# Editing a minibinder against a YlbF family regulator

The target is a YlbF family regulator from unclassified Planctomycetota.

Target sequence: MEKVLKLAEKLGQEIRRHERYRLLREAEDKVLADPEAKQIQDDLEKQLQRIRKLEQEMKPIEVADKRELSRLQELAARNPGLKDLLRAQADYFEMMNKVNNTILMALAPSDEEKGDDQSAGVSSS

Starting binder sequence: HRRLTRRQKRLRLLQLLNQIESYFEASGGNPYVFSAYLEILAERLAEQGDDEAQEIVSELLERLGGDMTPAEVEALVREAEERIRRAAQ

A model of the two together, with the target as the first chain:
Amino acid sequence: MEKVLKLAEKLGQEIRRHERYRLLREAEDKVLADPEAKQIQDDLEKQLQRIRKLEQEMKPIEVADKRELSRLQELAARNPGLKDLLRAQADYFEMMNKVNNTILMALAPSDEEKGDDQSAGVSSS
Amino acid sequence: HRRLTRRQKRLRLLQLLNQIESYFEASGGNPYVFSAYLEILAERLAEQGDDEAQEIVSELLERLGGDMTPAEVEALVREAEERIRRAAQ
């Protein structure tokens, strides 16, 4: 167990030093420091939470609710800081998916062995 | 035509499935966020020359509407995942 945890720590240190992680942190900080971007992000999150709650309670989603969602998404699409954040997030998630797939491929048996687990089913969130 | 083994093709398609699921989860079902992630994925797939995967992602993007609720986005994602599983058989 200790050897596995030491390698995981070393991997985390390398990920932290990677350009994709650094750019993600910079994009997050830029949005946090931009009142307009932060307001759009918060309003969009609140509207999505409202819609999820209505769906969970099996209540109708009204035209006004969808119209507000579309309005907030239009604002987000025009905001340069939020666009940069989305790009950085996608780049970071791509790297993390490659890391996860590399680990899973190292666990995978040869073609003659039965692969009975969904080795890609383990989430790393 | 047969550059990849059956196992290699299956693994590549399962990797695509996992990436779509990861983007959906990370987006929280937000159609704006999810479509932005998928546009970046399509760009990467074009760079790799993966026509089959790019077609799947492009069709998902065409169907994704900006006024979809998270539940509607999830239903669309489950359809795309089913298509990928069938292709991986």

All structures and binding outcomes described here are computational predictions, and none comes from a laboratory measurement.

## Candidate 1: E43D and P70K

Together, the edits E43D and P70K are predicted to be strongly deleterious. In the starting binder, E43 on helix 2 forms a salt bridge with target R87, and P70 on helix 4 rests against target L48 and R52. The candidate cannot be placed reliably on the target, so its contacts are unknown, and this pairing cannot show which edit is responsible. The starting design remains the running best.

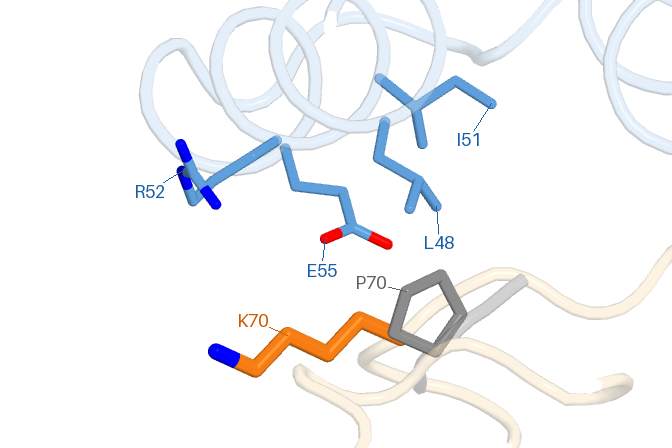
P70K is shown near target L48, I51, R52 and E55, with the old side chain in gray, the new one in orange and target residues in blue. These views use one predicted model apiece and draw its polar contacts as dashes; the discussion ignores those that don't recur across predictions.

## Candidate 2: A36V

A36V is expected to enhance affinity greatly. This helix 2 position touches target L86 both before and after the edit, and valine's extra methyl groups probably fill the space beside the leucine more fully. Elsewhere, binder Q19 gains a hydrogen bond to target N97, binder Y23 settles against target A90, and the backbone of binder G66 replaces binder N30 in bonding to target Q73. The candidate becomes the running best.

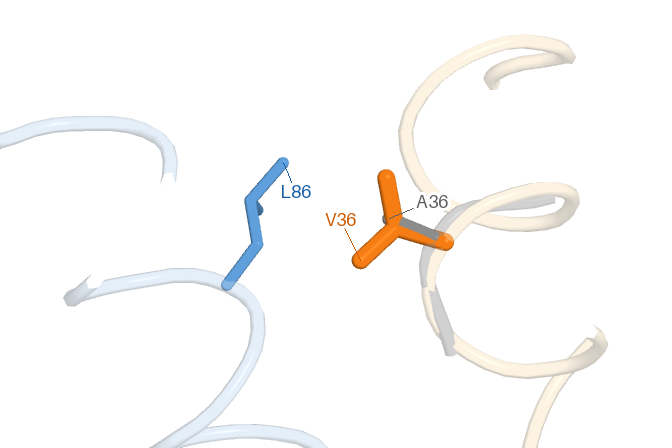
A36V is shown beside target L86.

## Candidate 3: Q19N

Q19N is computed to be unfavorable. On binder helix 1, Q19 lies against target N97 and hydrogen-bonds to it. Asparagine, one methylene shorter, still touches N97 but bonds to target N101 instead. Among other rearrangements, binder L11 meets target M105, while the salt bridge from binder E43 to target R87 disappears. The new contacts apparently do not repay the losses, and Q19 stays.

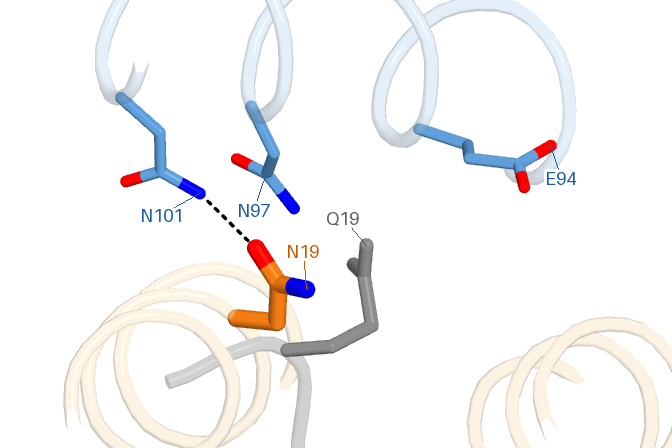
Q19N is shown with target E94, N97 and N101.

## Candidate 4: E72Y

The edit E72Y is predicted to be neutral. E72, on binder helix 4, forms a salt bridge with target K66, whereas tyrosine finds no lasting partner. The bridge therefore seems to contribute little, as is common when water competes for charged groups. The running best is unchanged.

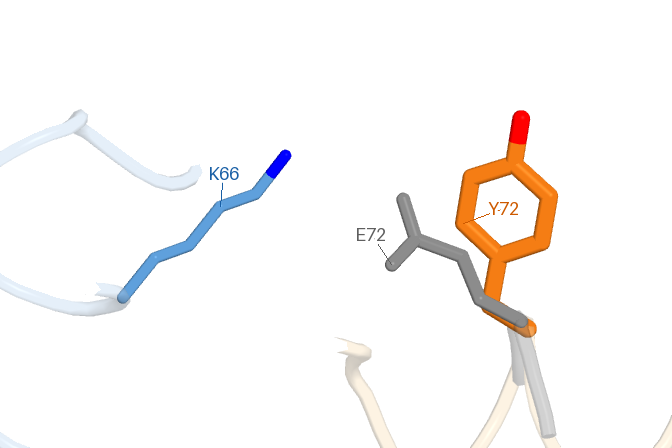
E72Y is shown with target K66.

## Candidate 5: Y37M

Y37M is expected to reduce affinity sharply. Y37, on binder helix 2, lies across target Q89, A90 and F93 and hydrogen-bonds to Q89. Methionine reaches only A90 and F93. The binder also shifts, separating its Y23 from target A90 and its A26 from target F93. A flexible chain may be a poor substitute for a rigid ring that helps seat the neighboring helix. The edit is discarded.

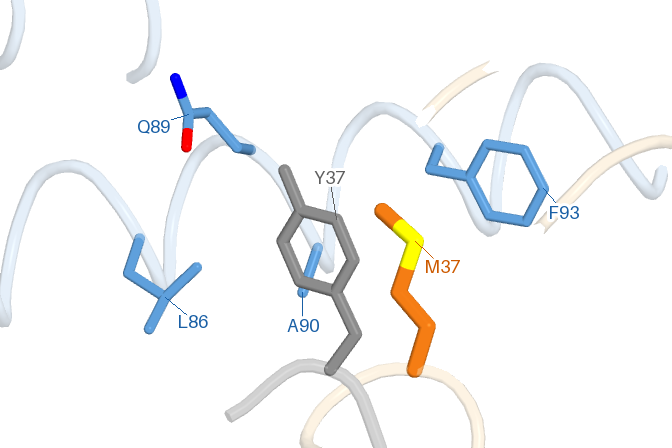
Y37M is shown among target L86, Q89, A90 and F93.

## Candidate 6: G28Y

The loop edit G28Y is computed to be highly unfavorable. The binder backbone here keeps its hydrogen bond to target R52, and the new ring adds contact with that arginine, but the binder moves on the target. The local contacts do not explain the loss. One possibility is that the loop needs a backbone conformation that glycine adopts more easily than tyrosine. G28 is retained.

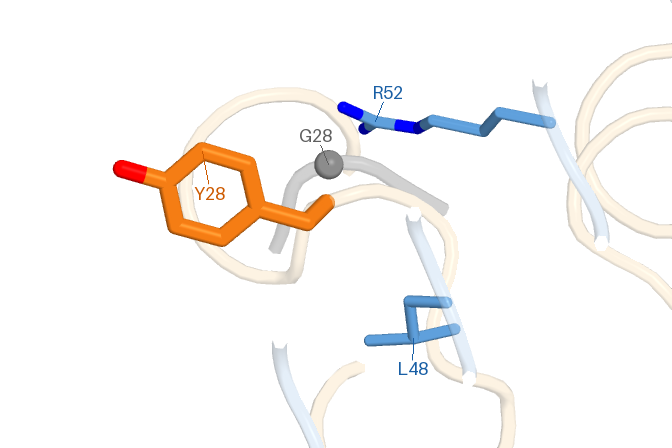
G28Y is shown near target L48 and R52.

## Candidate 7: V33A and R44Q

Combining V33A with R44Q, both on helix 2, is predicted to be deleterious. Alanine gives up most of the contact that V33 makes with target L86. Glutamine removes R44's positive charge from the vicinity of target R20 and R87, but sacrifices salt bridges to target D91 and E94. It hydrogen-bonds instead to target N97 and the E94 backbone, and the binder repositions. Lost packing, lost charge pairing or both could be responsible, and neither edit is kept.

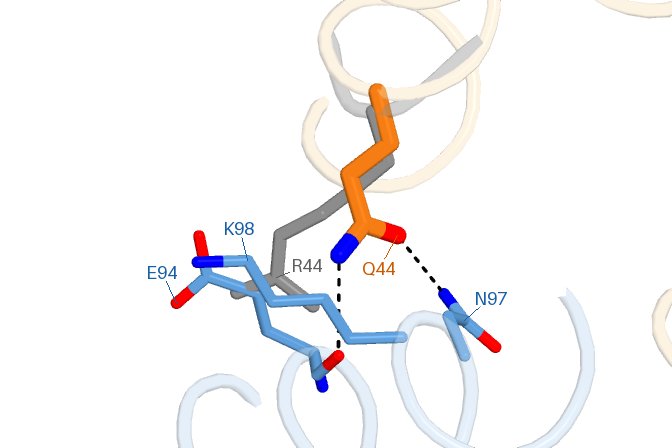
R44Q is shown with target E94, N97 and K98, with the old binder superimposed on the new pose.

## Candidate 8: Y23P

A large reduction in affinity is expected from Y23P. Binder Y23 covers target A90 and F93 and hydrogen-bonds to the A90 backbone, while proline only grazes F93. Proline also lacks the amide hydrogen used in helical hydrogen bonding, so it may disturb helix 1 as well as removing the ring. The running best keeps Y23.

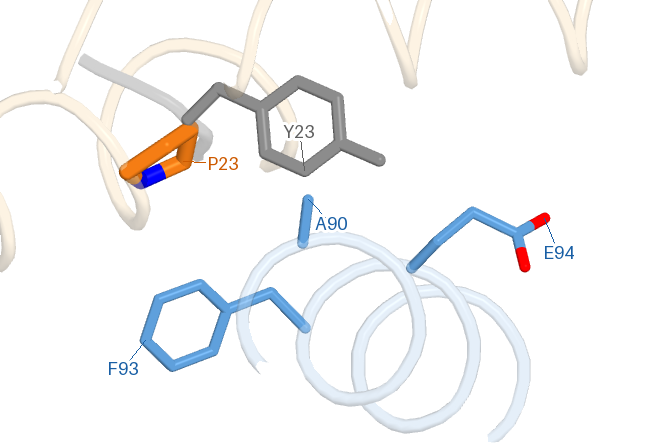
Y23P is shown with target A90, F93 and E94.

## Candidate 9: R7K

R7K is expected to leave affinity essentially unchanged. Although R7 on binder helix 1 pairs with target D111 in the starting design, it has no persistent partner in the running best, and lysine finds none either. Exchanging positive side chains at a loosely engaged site plausibly matters little. The edit is not carried forward.

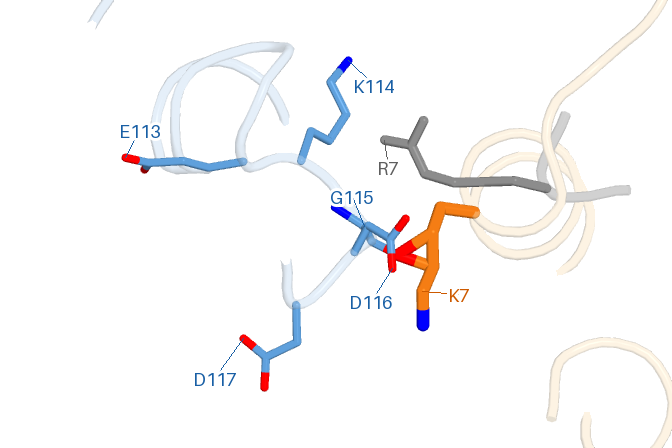
R7K is shown with the target segment from E113 to D117.

## Candidate 10: A26F and T69L

The pair A26F and T69L is computed to be neither favorable nor unfavorable. On binder helix 1, phenylalanine touches target F93, as alanine does. In the binder loop, T69 contacts target I51 and I61 and hydrogen-bonds to target E55, whereas leucine, which has no hydroxyl, leans on target I61 and K66. Binder E72 also loses its salt bridge. The edits may each be harmless or may offset one another, and neither is adopted.

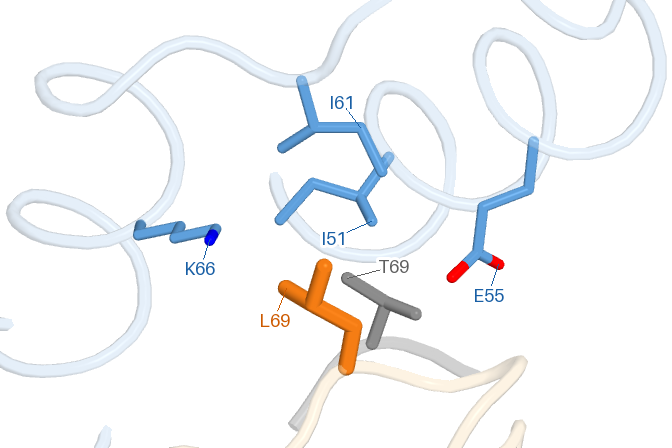
T69L is shown among target I51, E55, I61 and K66.

## Candidate 11: P70E

P70E is predicted to be severely deleterious. Binder P70 presents a compact nonpolar ring to target L48 and R52, and with glutamate there, no dependable binding arrangement emerges. This single edit suggests that losing proline could also account for the result of candidate 1, although it does not clear E43D. The running best stands.

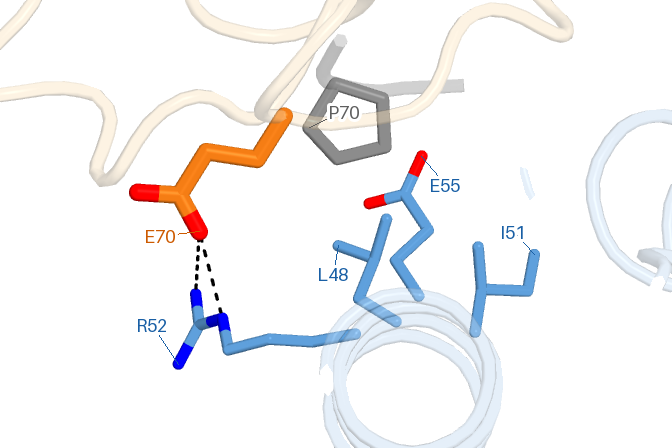
P70E is shown near target L48, I51, R52 and E55.

## Candidate 12: P70D

P70D is computed to be very unfavorable. The shorter acidic side chain again leaves the binder's placement uncertain, so no new contacts can be assigned. Proline may matter for its fit against target L48 and R52, for its rigidity at the start of helix 4, or for both. Every replacement tried is charged, so an intolerance of charge is also possible. P70 stays.

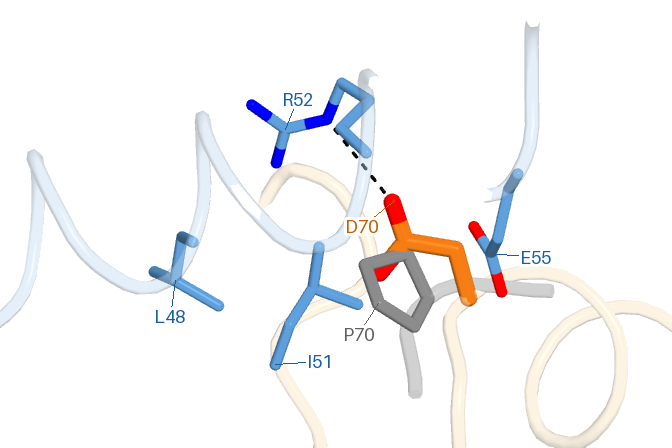
P70D is shown near target L48, I51, R52 and E55.

## Candidate 13: Y23F

The prediction for Y23F is neutral. Phenylalanine loses the hydrogen bond to the backbone of target A90 but preserves contact with target A90 and F93. Read alongside Y23P, this suggests that the hydroxyl is dispensable as long as a ring sits on an intact helix. The running best retains tyrosine.

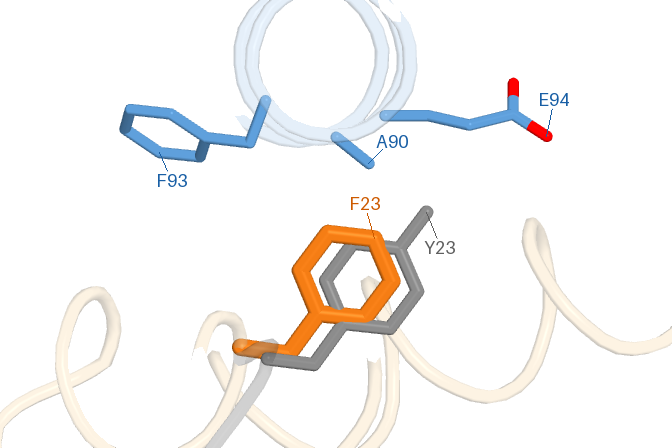
Y23F is shown with target A90, F93 and E94.

## Candidate 14: Y37F and I40V

Y37F and I40V are jointly predicted to be beneficial. On binder helix 2, F37 gives up the hydrogen bond to target Q89, yet still lies against target Q89, A90 and F93 and now reaches L86. The smaller V40 keeps isoleucine's contacts with target R87 and A90. Elsewhere, binder R7 meets target D111, and target E94 gains contact with binder Q19 while losing its salt bridge to binder R44.

The contrast with Y37M suggests that the ring matters more than its hydroxyl, but the gain cannot be assigned to either edit alone. Both enter the running best.

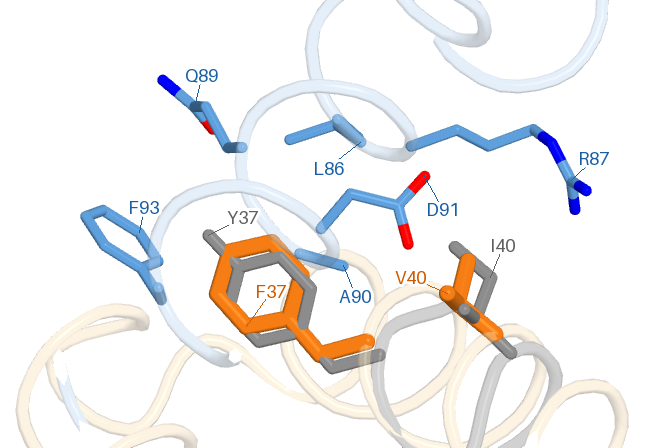
Y37F and I40V are shown with target L86, R87, Q89, A90, D91 and F93.

## Candidate 15: A26K

A26K is expected to enhance affinity. Like alanine, lysine on binder helix 1 contacts target F93, and it forms no salt bridge with the target. Its methylene chain may lie along the ring, and a new hydrogen bond from binder N18 to target N97 may also help. Bulk alone is a doubtful explanation, since A26F brings no gain when paired with T69L. K26 joins the running best.

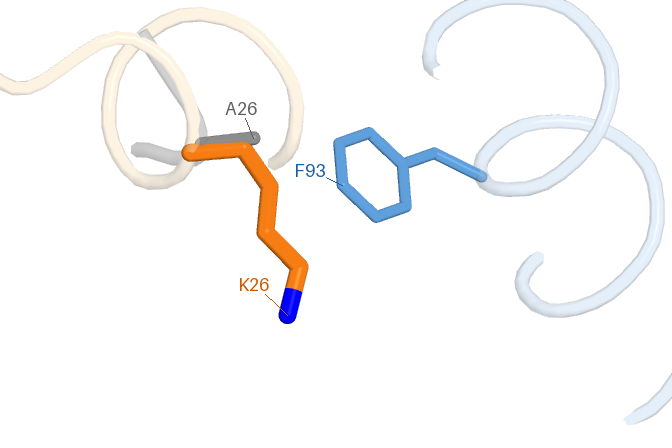
A26K is shown beside target F93.

## Candidate 16: Y32M

Y32M is computed to be unfavorable. On binder helix 2, Y32 spans target Q73, A76, A77 and L86. Methionine keeps Q73 and L86 but misses the alanines, whose small side chains probably leave a shallow surface better covered by a broad ring. The edit is dropped.

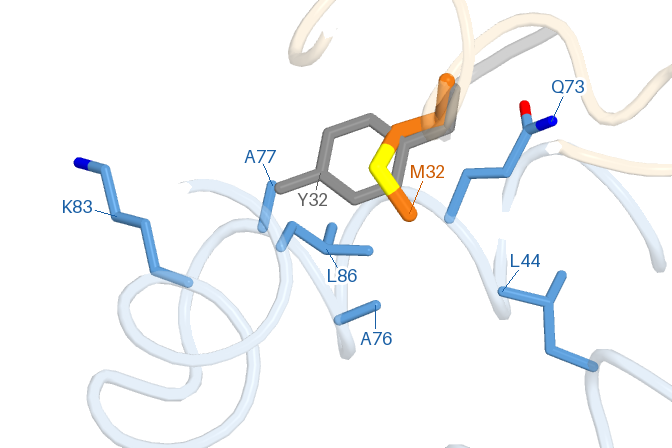
Y32M is shown among target L44, Q73, A76, A77, K83 and L86.

## The final design

Candidate 15 is the best overall. It carries A26K, A36V, Y37F and I40V, and is predicted to bind far more favorably than the starting design.

Final binder sequence: HRRLTRRQKRLRLLQLLNQIESYFEKSGGNPYVFSVFLEVLAERLAEQGDDEAQEIVSELLERLGGDMTPAEVEALVREAEERIRRAAQ

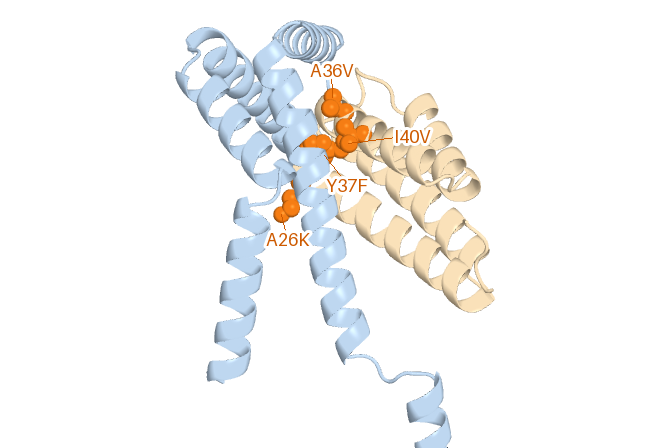
The final complex is shown with the target in pale blue, the binder in pale orange and the side chains that differ from the start as orange spheres.

## What this target wants from a binder

The predictions favor close nonpolar coverage of the target helix bearing L86, A90 and F93. Aromatic rings suit binder positions 23, 32 and 37, and the hydroxyl appears optional at 23 and 37. Valine at binder position 36 gives the largest predicted gain. Valines at 33 and 40 complete this surface, although neither position is edited alone, and lysine is preferred to alanine at 26.

Near target L48 and R52, the predictions favor keeping glycine at binder position 28 and proline at 70. Among polar contacts, glutamine at binder position 19 suits target N97 better than asparagine does. Binder E43 and R44 pair with target R87 and D91, though their individual value is unresolved, while binder positions 7 and 72 tolerate the edits tried.

The changes predicted to be harmful are methionine in place of the binder's rings at 32 or 37, proline at 23, tyrosine at 28, a charged residue at 70, a shorter amide at 19, and V33A combined with R44Q.